# A nanobody against a DUF6894 domain-containing protein

A phenylalanine on a strand is the only aromatic residue at this site on a DUF6894 domain-containing protein from Aurantimonadaceae. Around it lie aliphatic side chains, helical stretches and an aspartate-rich loop. The binder is a nanobody (VHH), with binding loops CDR1, CDR2 and CDR3. Every structure and outcome here is computed, and nothing has been measured.

Target sequence: MPRYYFDIEDQDDLSRDDTGIECTSRDAIRNAAVDALPDLARDLILGDEHHTIVVLVRDETGRKIYRASLTVDAAWLDGPER

Starting nanobody: EVQLVESGGGLVQPGGSLTLSCAASGFTISNYSMAWYRQAPGKKRELVAGIGIYGGTNYMDSVKGRFTISRDNAKNSVYLQMNSLRAEDTAVYYCAAGHIFSRGGPDYWGQGTLVTVSS

A model of the two together, with the target as the first chain:
Amino acid sequence: MPRYYFDIEDQDDLSRDDTGIECTSRDAIRNAAVDALPDLARDLILGDEHHTIVVLVRDETGRKIYRASLTVDAAWLDGPER
Amino acid sequence: EVQLVESGGGLVQPGGSLTLSCAASGFTISNYSMAWYRQAPGKKRELVAGIGIYGGTNYMDSVKGRFTISRDNAKNSVYLQMNSLRAEDTAVYYCAAGHIFSRGGPDYWGQGTLVTVSS
């Protein structure tokens, strides 16, 4: 079974996956990466108006093959202009 | 070789406290959701408490406010503080680890530590 490694980037912090999981299809890879994002956001996004969490998937050779991200981008519309 | 080794079980009176420890070897717990399960004789194994890689916790309803799960990634260990113990808490307690991107339950299990709550 091919094994894939799911690294987490949270701003400047990288959590590298040294164990990985076996995935049998591209759909399985996508589902694993995308489905984890809401749970990661619940833990990592604490009141920030601008925050991006990235899951990077590597194959057994270390090649990056898939990227999924979740971004909070919030602003007051009636306050300071940007 | 991957191992999870529980310790701290024993005999305690109702209302007492115990701290369970789980030491992991052969992998780092950094990428793993960690959990405590328990199984009483003749009953199915049940999730007691879980802790995510960034510290988010969940508990079964009957232990909320009495049990606290914690993790120490530097020591590669997970703990369960059990307070206000009751007879119904008597069980073998298992430490378990699941990769956060995996589905289908824990990948690794400990051998268990017995907790007996009895007068």

Numbering is sequential along each chain and follows no antibody scheme. Each variant is built from and compared with the current lead, initially the starting nanobody.

## Y32T and Y54R

Problem: What happens when binder tyrosines in CDR1 and CDR2 are replaced through Y32T and Y54R?

Solution: The predicted effect is strongly negative, and the current lead stays. Tyr32 rests against target Thr19, and Tyr54 against target Ile8, Asp43 and Leu44. The variant cannot be placed reliably. Arginine might pair with Asp43, but probably covers its hydrophobic neighbours less well than a ring.

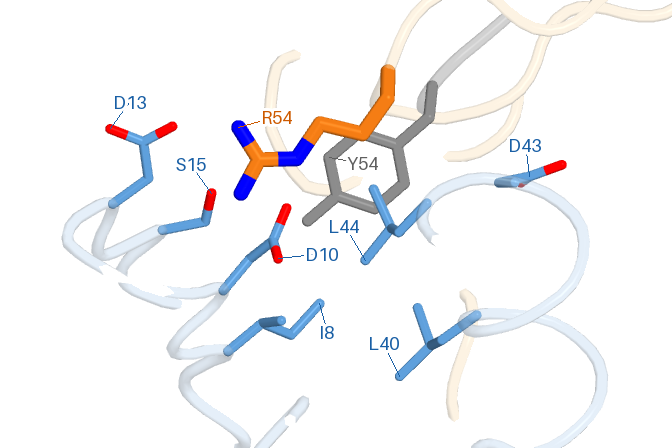
Y54R near target Ile8, Asp43 and Leu44, with the old side chain gray, the new one orange and target residues blue. These views use one predicted model apiece and draw its polar contacts as dashes; the discussion ignores those that don't recur across predictions.

## H99N and I100N

Problem: How do two asparagines in CDR3, H99N and I100N, fare?

Solution: The calculation strongly disfavors them, and both are dropped. His99 hydrogen-bonds to target Asp17 and lies against Ile21, while Ile100 grazes target Ile8 and Leu40. No dependable pose remains. Asparagine can form hydrogen bonds, but may offer too little surface for these nonpolar partners.

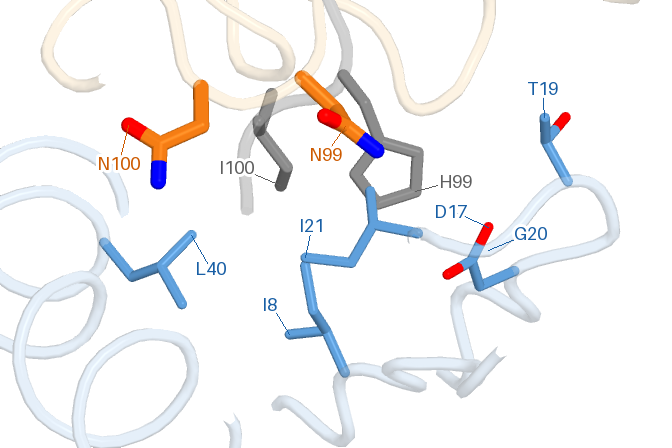
H99N and I100N, laid onto the earlier pose, near target Ile8, Asp17, Ile21 and Leu40.

## N31L and F101Q

Problem: What follows from N31L in CDR1 together with F101Q in CDR3?

Solution: A large negative effect is predicted, so neither is kept. Asn31 only brushes the target from Ser15 to Asp18, whereas Phe101 nestles among target Phe6, Ile8, Ala32, Ala33, Ala36 and Val55. A polar amide in that hydrophobic pocket could explain the variant's uncertain placement, though Leu31 may contribute.

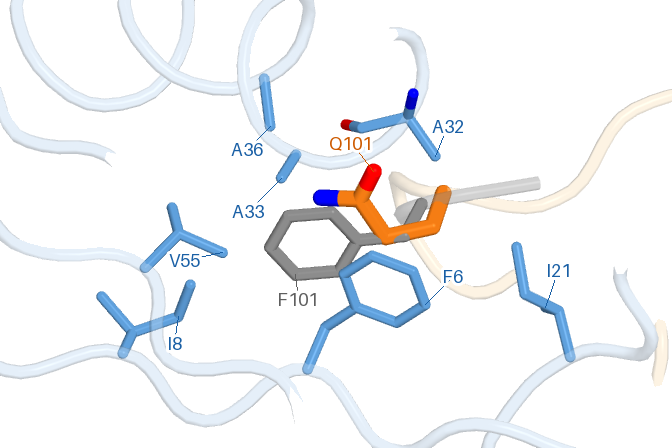
F101Q among target Phe6, Ile8, Ala32, Ala33, Ala36 and Val55.

## Y54L and R103K

Problem: How does the design respond to Y54L in CDR2 and R103K in CDR3?

Solution: The variant is disfavored by the calculation and set aside. Tyr54 covers target Ile8, Asp43 and Leu44, and Arg103 just reaches target Asp35. The replacements preserve hydrophobicity and charge, respectively, yet give no trustworthy pose, suggesting that shape or reach matters at one or both positions.

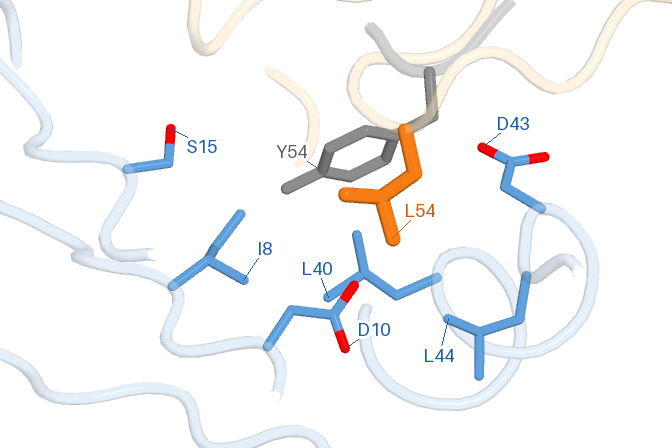
Y54L beside target Ile8, Leu40, Asp43 and Leu44.

## Y54I and F101V

Problem: What if two binder rings become branched aliphatic side chains, through Y54I and F101V?

Solution: The predicted effect is strongly negative, and the rings stay. Both touch target Ile8, with Tyr54 extending toward Leu44 and Phe101 toward Phe6. The variant has no settled position on the target, perhaps because the shorter side chains leave both hydrophobic patches underfilled.

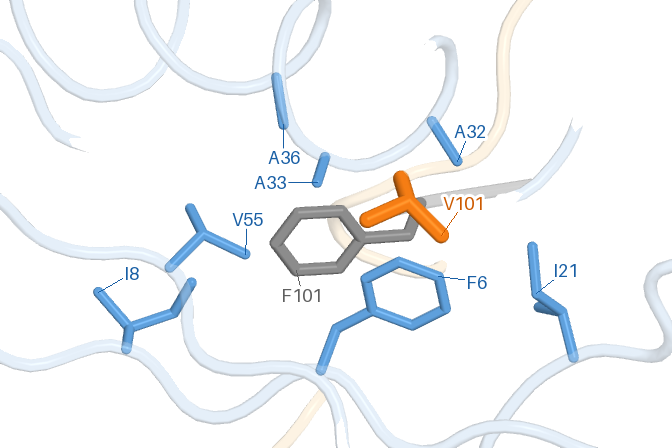
F101V with target Phe6, Ile8, Ala36 and Val55.

## S102P and Y108W

Problem: What do the CDR3 mutations S102P and Y108W do?

Solution: They are strongly disfavored by the calculation and discarded. Ser102 skims target Ile21 and binder Tyr108 has no lasting contact, so contacts do not explain the loss of a reliable pose. Proline restricts the backbone and might distort the loop carrying Phe101.

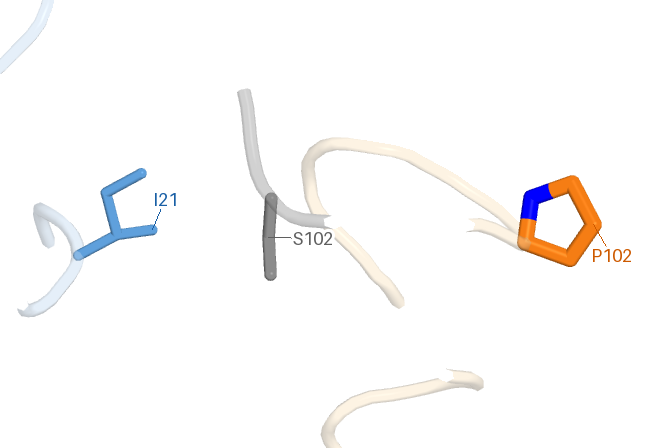
S102P, laid onto the earlier pose, beside target Ile21.

## Y32A and F101H

Problem: How does Y32A in CDR1 fare alongside F101H in CDR3?

Solution: The effect is predicted to be strongly negative, leaving the current lead unchanged. Alanine removes the ring that meets target Thr19, and histidine offers a smaller, more polar ring to the pocket around target Phe6. Either could explain why the variant cannot be positioned with confidence.

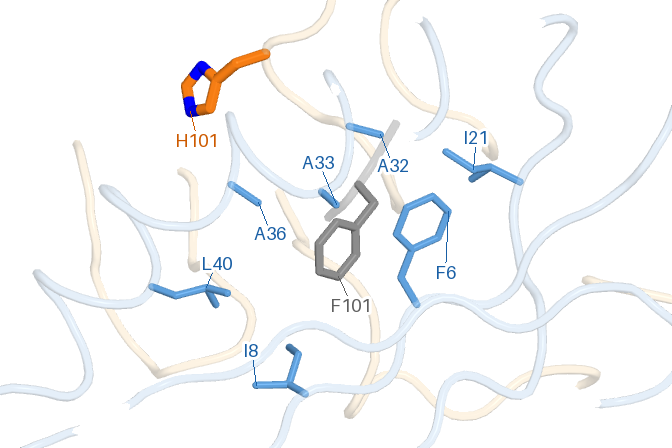
F101H, laid onto the earlier pose, near target Phe6, Ile8, Ala32 and Ala36.

## Y32N and I53F

Problem: What results when Y32N removes a ring from CDR1 and I53F adds one to CDR2?

Solution: The calculation disfavors the exchange, which is not kept. Tyr32 leans on target Thr19, while Ile53 makes only glancing contact with target Ile8. The variant's pose is too uncertain to show whether the larger Phe53 gains any packing.

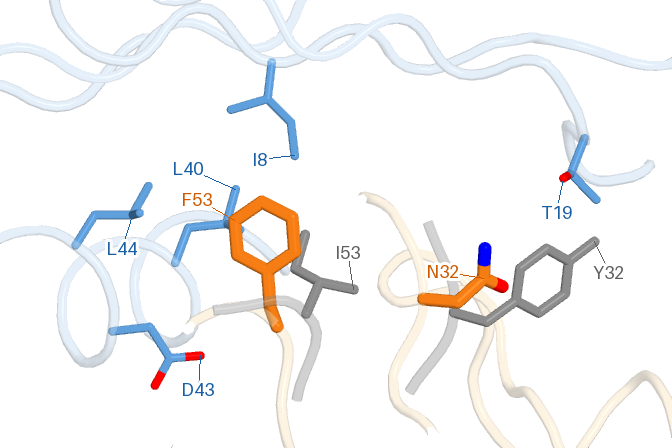
I53F and Y32N with target Ile8, Thr19, Leu40 and Leu44.

## T28S and I53V

Problem: What comes of trimming one carbon each from CDR1 and CDR2, with T28S and I53V?

Solution: The predicted effect is negative, so the current lead stands. Thr28 lightly touches target Asp18, as Ile53 does target Ile8. Neither Ser28 nor Val53 holds a steady contact, suggesting that even marginal contacts can contribute.

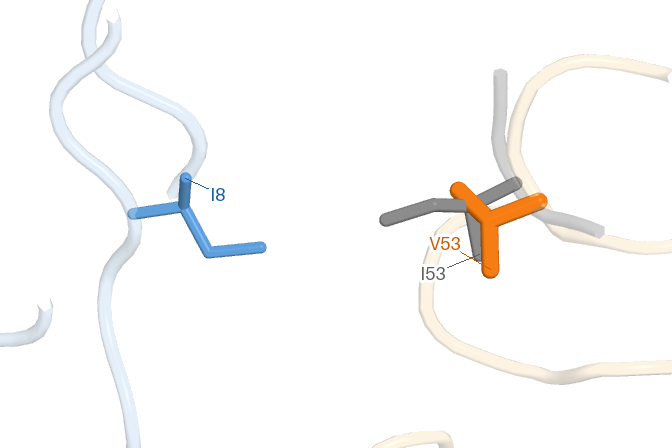
I53V beside target Ile8.

## N31R and R103H

Problem: How does the binder fare with an arginine added to CDR1 and another removed from CDR3, through N31R and R103H?

Solution: This pair is disfavored by the calculation and dropped. Asn31 skirts target Ser15 through Asp18, and Arg103 grazes target Asp35. No reliable complex emerges. Arg31 may be too long for its place despite the nearby aspartates, and mostly neutral histidine would give up attraction to Asp35.

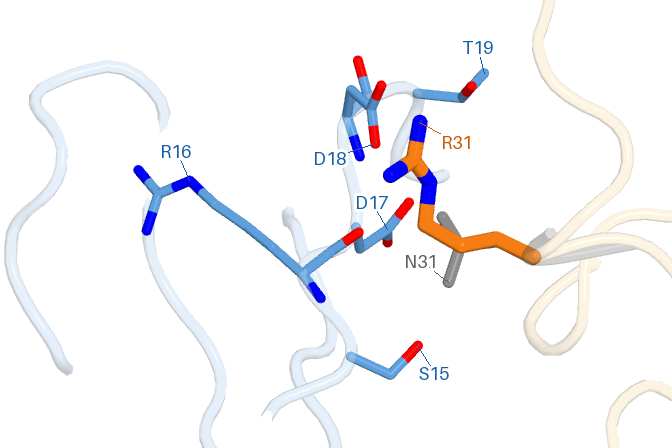
N31R, laid onto the earlier pose, along target Ser15 to Thr19.

## Y32I and F101Y

Problem: What happens when Y32I in CDR1 is paired with F101Y in CDR3?

Solution: A large negative effect is predicted, and neither mutation is retained. Tyr32 meets target Thr19 and Phe101 fills the pocket around target Phe6, but the variant finds no dependable placement. Tyrosine's hydroxyl may lack a partner in that nonpolar pocket, and Ile32 may fall short of Thr19.

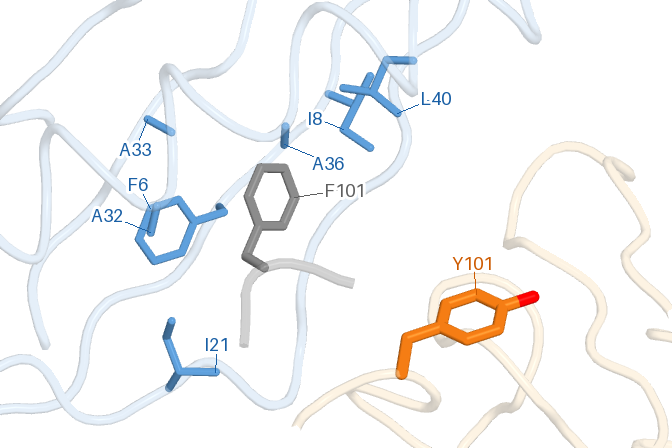
F101Y, laid onto the earlier pose, among target Phe6, Ile8, Ala32, Ala33 and Ala36.

## S30R and G56R

Problem: What is the effect of two new arginines, S30R in CDR1 and G56R in CDR2?

Solution: The predicted effect is strongly positive, and the variant becomes the current lead. Ser30 has no stable contact, but Arg30 hydrogen-bonds to target Ser15 and the Arg16 backbone, and forms a salt bridge with Asp18. Gly56 scarcely reaches target Asp43, whereas Arg56 forms a salt bridge with it and lies against target Arg42 despite their like charges.

Long, positive side chains seem to extend the interface to acidic residues at its edges without sacrificing a ring. The credit cannot be divided between them.

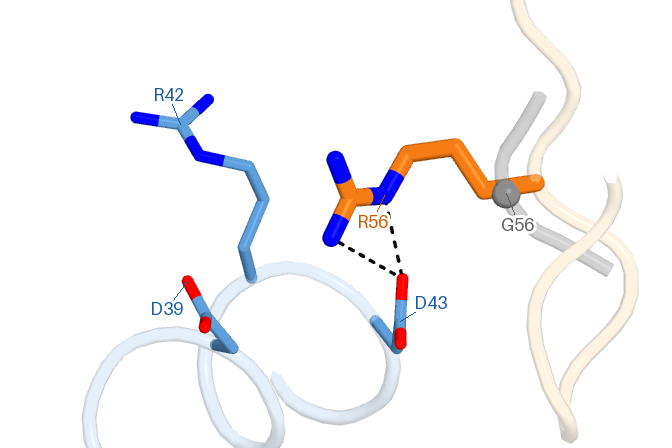
G56R near target Asp39, Arg42 and Asp43.

## N31V and D107G

Problem: What follows from N31V in CDR1 and D107G in CDR3?

Solution: The calculation favors them, and both join the current lead. Val31 rests against target Asp17, as Asn31 does once the arginines are present, and position 107 has no steady contact either way. Elsewhere, binder Thr28, Arg30 and His99 gain packing against target Asp18, Ser15 and Asp17, respectively, while Arg30 loses its hydrogen bond to the Arg16 backbone. The loops may settle more closely, and shedding a negative charge may suit this acidic site.

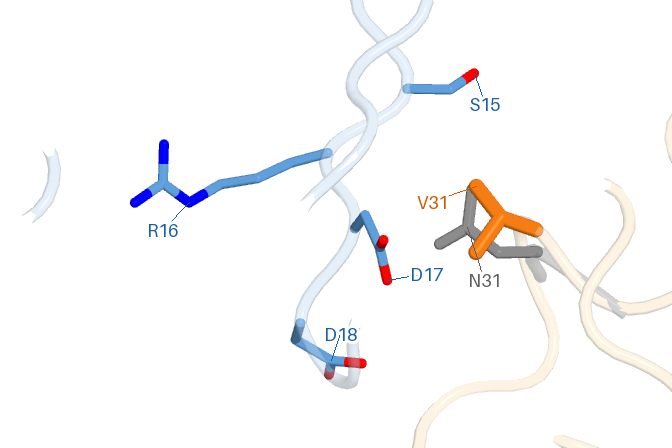
N31V beside target Ser15, Arg16, Asp17 and Asp18.

## R30S and Y32N

Problem: How does the design respond to R30S and Y32N, both in CDR1?

Solution: The variant is strongly disfavored by the calculation and discarded. Arg30 lies against target Ser15, whereas Ser30 hydrogen-bonds to the target's Arg16 backbone. Tyr32 both covers and hydrogen-bonds to target Thr19, which Asn32 hardly reaches. Binder His99 gains contact with Thr19, apparently too little to compensate.

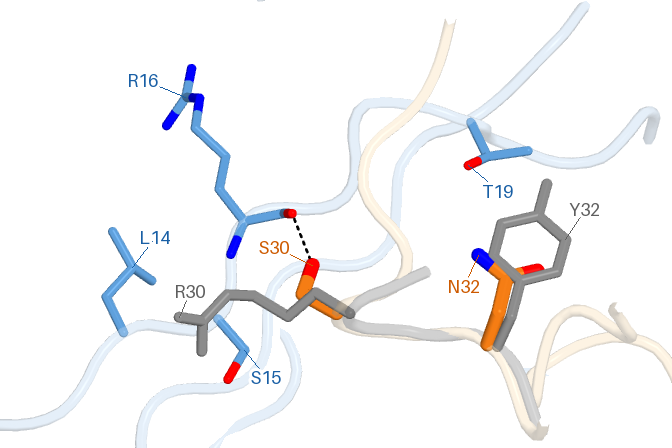
R30S and Y32N near target Ser15, Arg16 and Thr19.

## T28S and V31N

Problem: What do the CDR1 mutations T28S and V31N do?

Solution: Their predicted effect is negative, so the current lead stands. Thr28 touches and hydrogen-bonds to target Asp18, but Ser28 holds no lasting contact. Val31 sits against target Asp17, while Asn31 only brushes that loop. Binder Arg30 trades its packing against target Ser15 for a hydrogen bond to the Arg16 backbone and a salt bridge with Asp18. A close fit along this loop may matter more than those polar contacts.

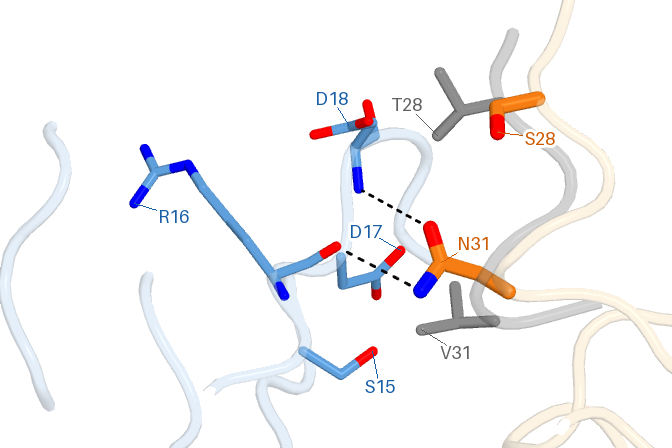
V31N and T28S along target Ser15 to Asp18.

## I29F and S102A

Problem: How does I29F in CDR1 fare alongside S102A in CDR3?

Solution: A positive effect is predicted, and both enter the current lead. Ser102 skims target Ile21, whereas Ala102 settles against it, a plausible match of nonpolar surfaces. Neither Ile29 nor Phe29 steadily contacts the target. Neighbouring Thr28, however, exchanges its earlier contacts with target Asp18 for hydrogen bonds to the Asp18 and Thr19 backbones, plus one between its own backbone and Thr19. Phe29 may reshape CDR1, though neither mutation is tested alone.

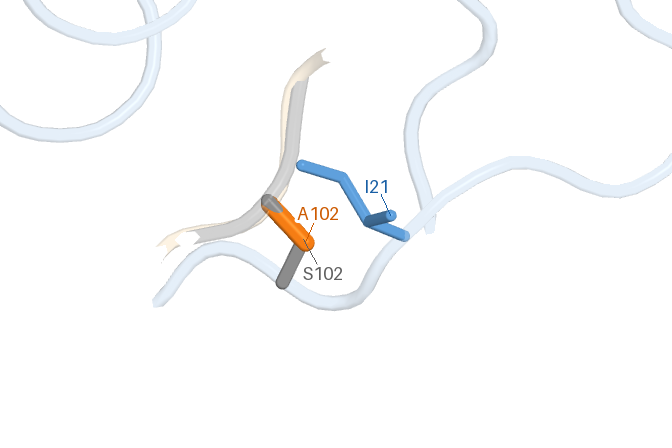
S102A beside target Ile21.

## What this target wants from a binder

The best design carries I29F, S30R, N31V, G56R, S102A and D107G. The calculation strongly favors it over the start, and its interface is predicted with confidence.

Final nanobody: EVQLVESGGGLVQPGGSLTLSCAASGFTFRVYSMAWYRQAPGKKRELVAGIGIYGRTNYMDSVKGRFTISRDNAKNSVYLQMNSLRAEDTAVYYCAAGHIFARGGPGYWGQGTLVTVSS

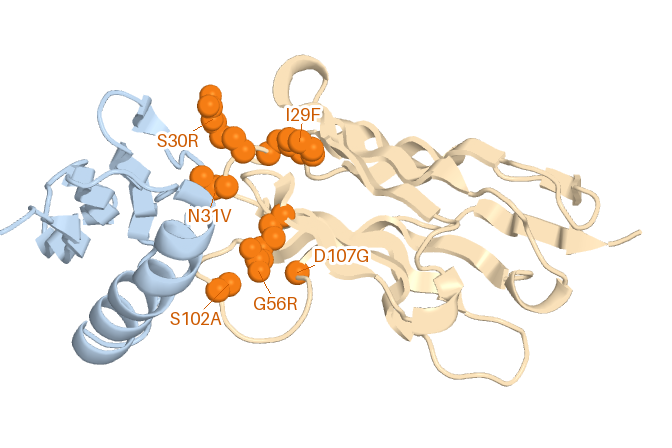
The final complex, with the target pale blue, the binder pale orange and side chains that differ from the start as orange spheres.

Because mutations come in pairs, preferences at single positions are inferences. The predictions favor a core of rings: binder Phe101 in the hydrophobic pocket around target Phe6, Tyr54 against target Leu40, Asp43 and Leu44, Tyr32 on target Thr19, and His99 hydrogen-bonded to target Asp17.

Around that core, they favor a close fit to the target's loop, with binder Phe27 against Thr19, Thr28 hydrogen-bonded to Asp18 and Thr19, and small, nonpolar Val31 and Ala102 against Asp17 and Ile21. Arginines appear to suit the edges. In the final model, Arg103 forms a salt bridge with target Asp35 and Arg56 lies against target Arg42, although the salt bridges first made by Arg30 and Arg56 are no longer among the main contacts.

The predictions disfavor every variant that replaces a core ring, even with another ring. They also weigh against proline at binder position 102, and against shortening Thr28 or replacing Arg103.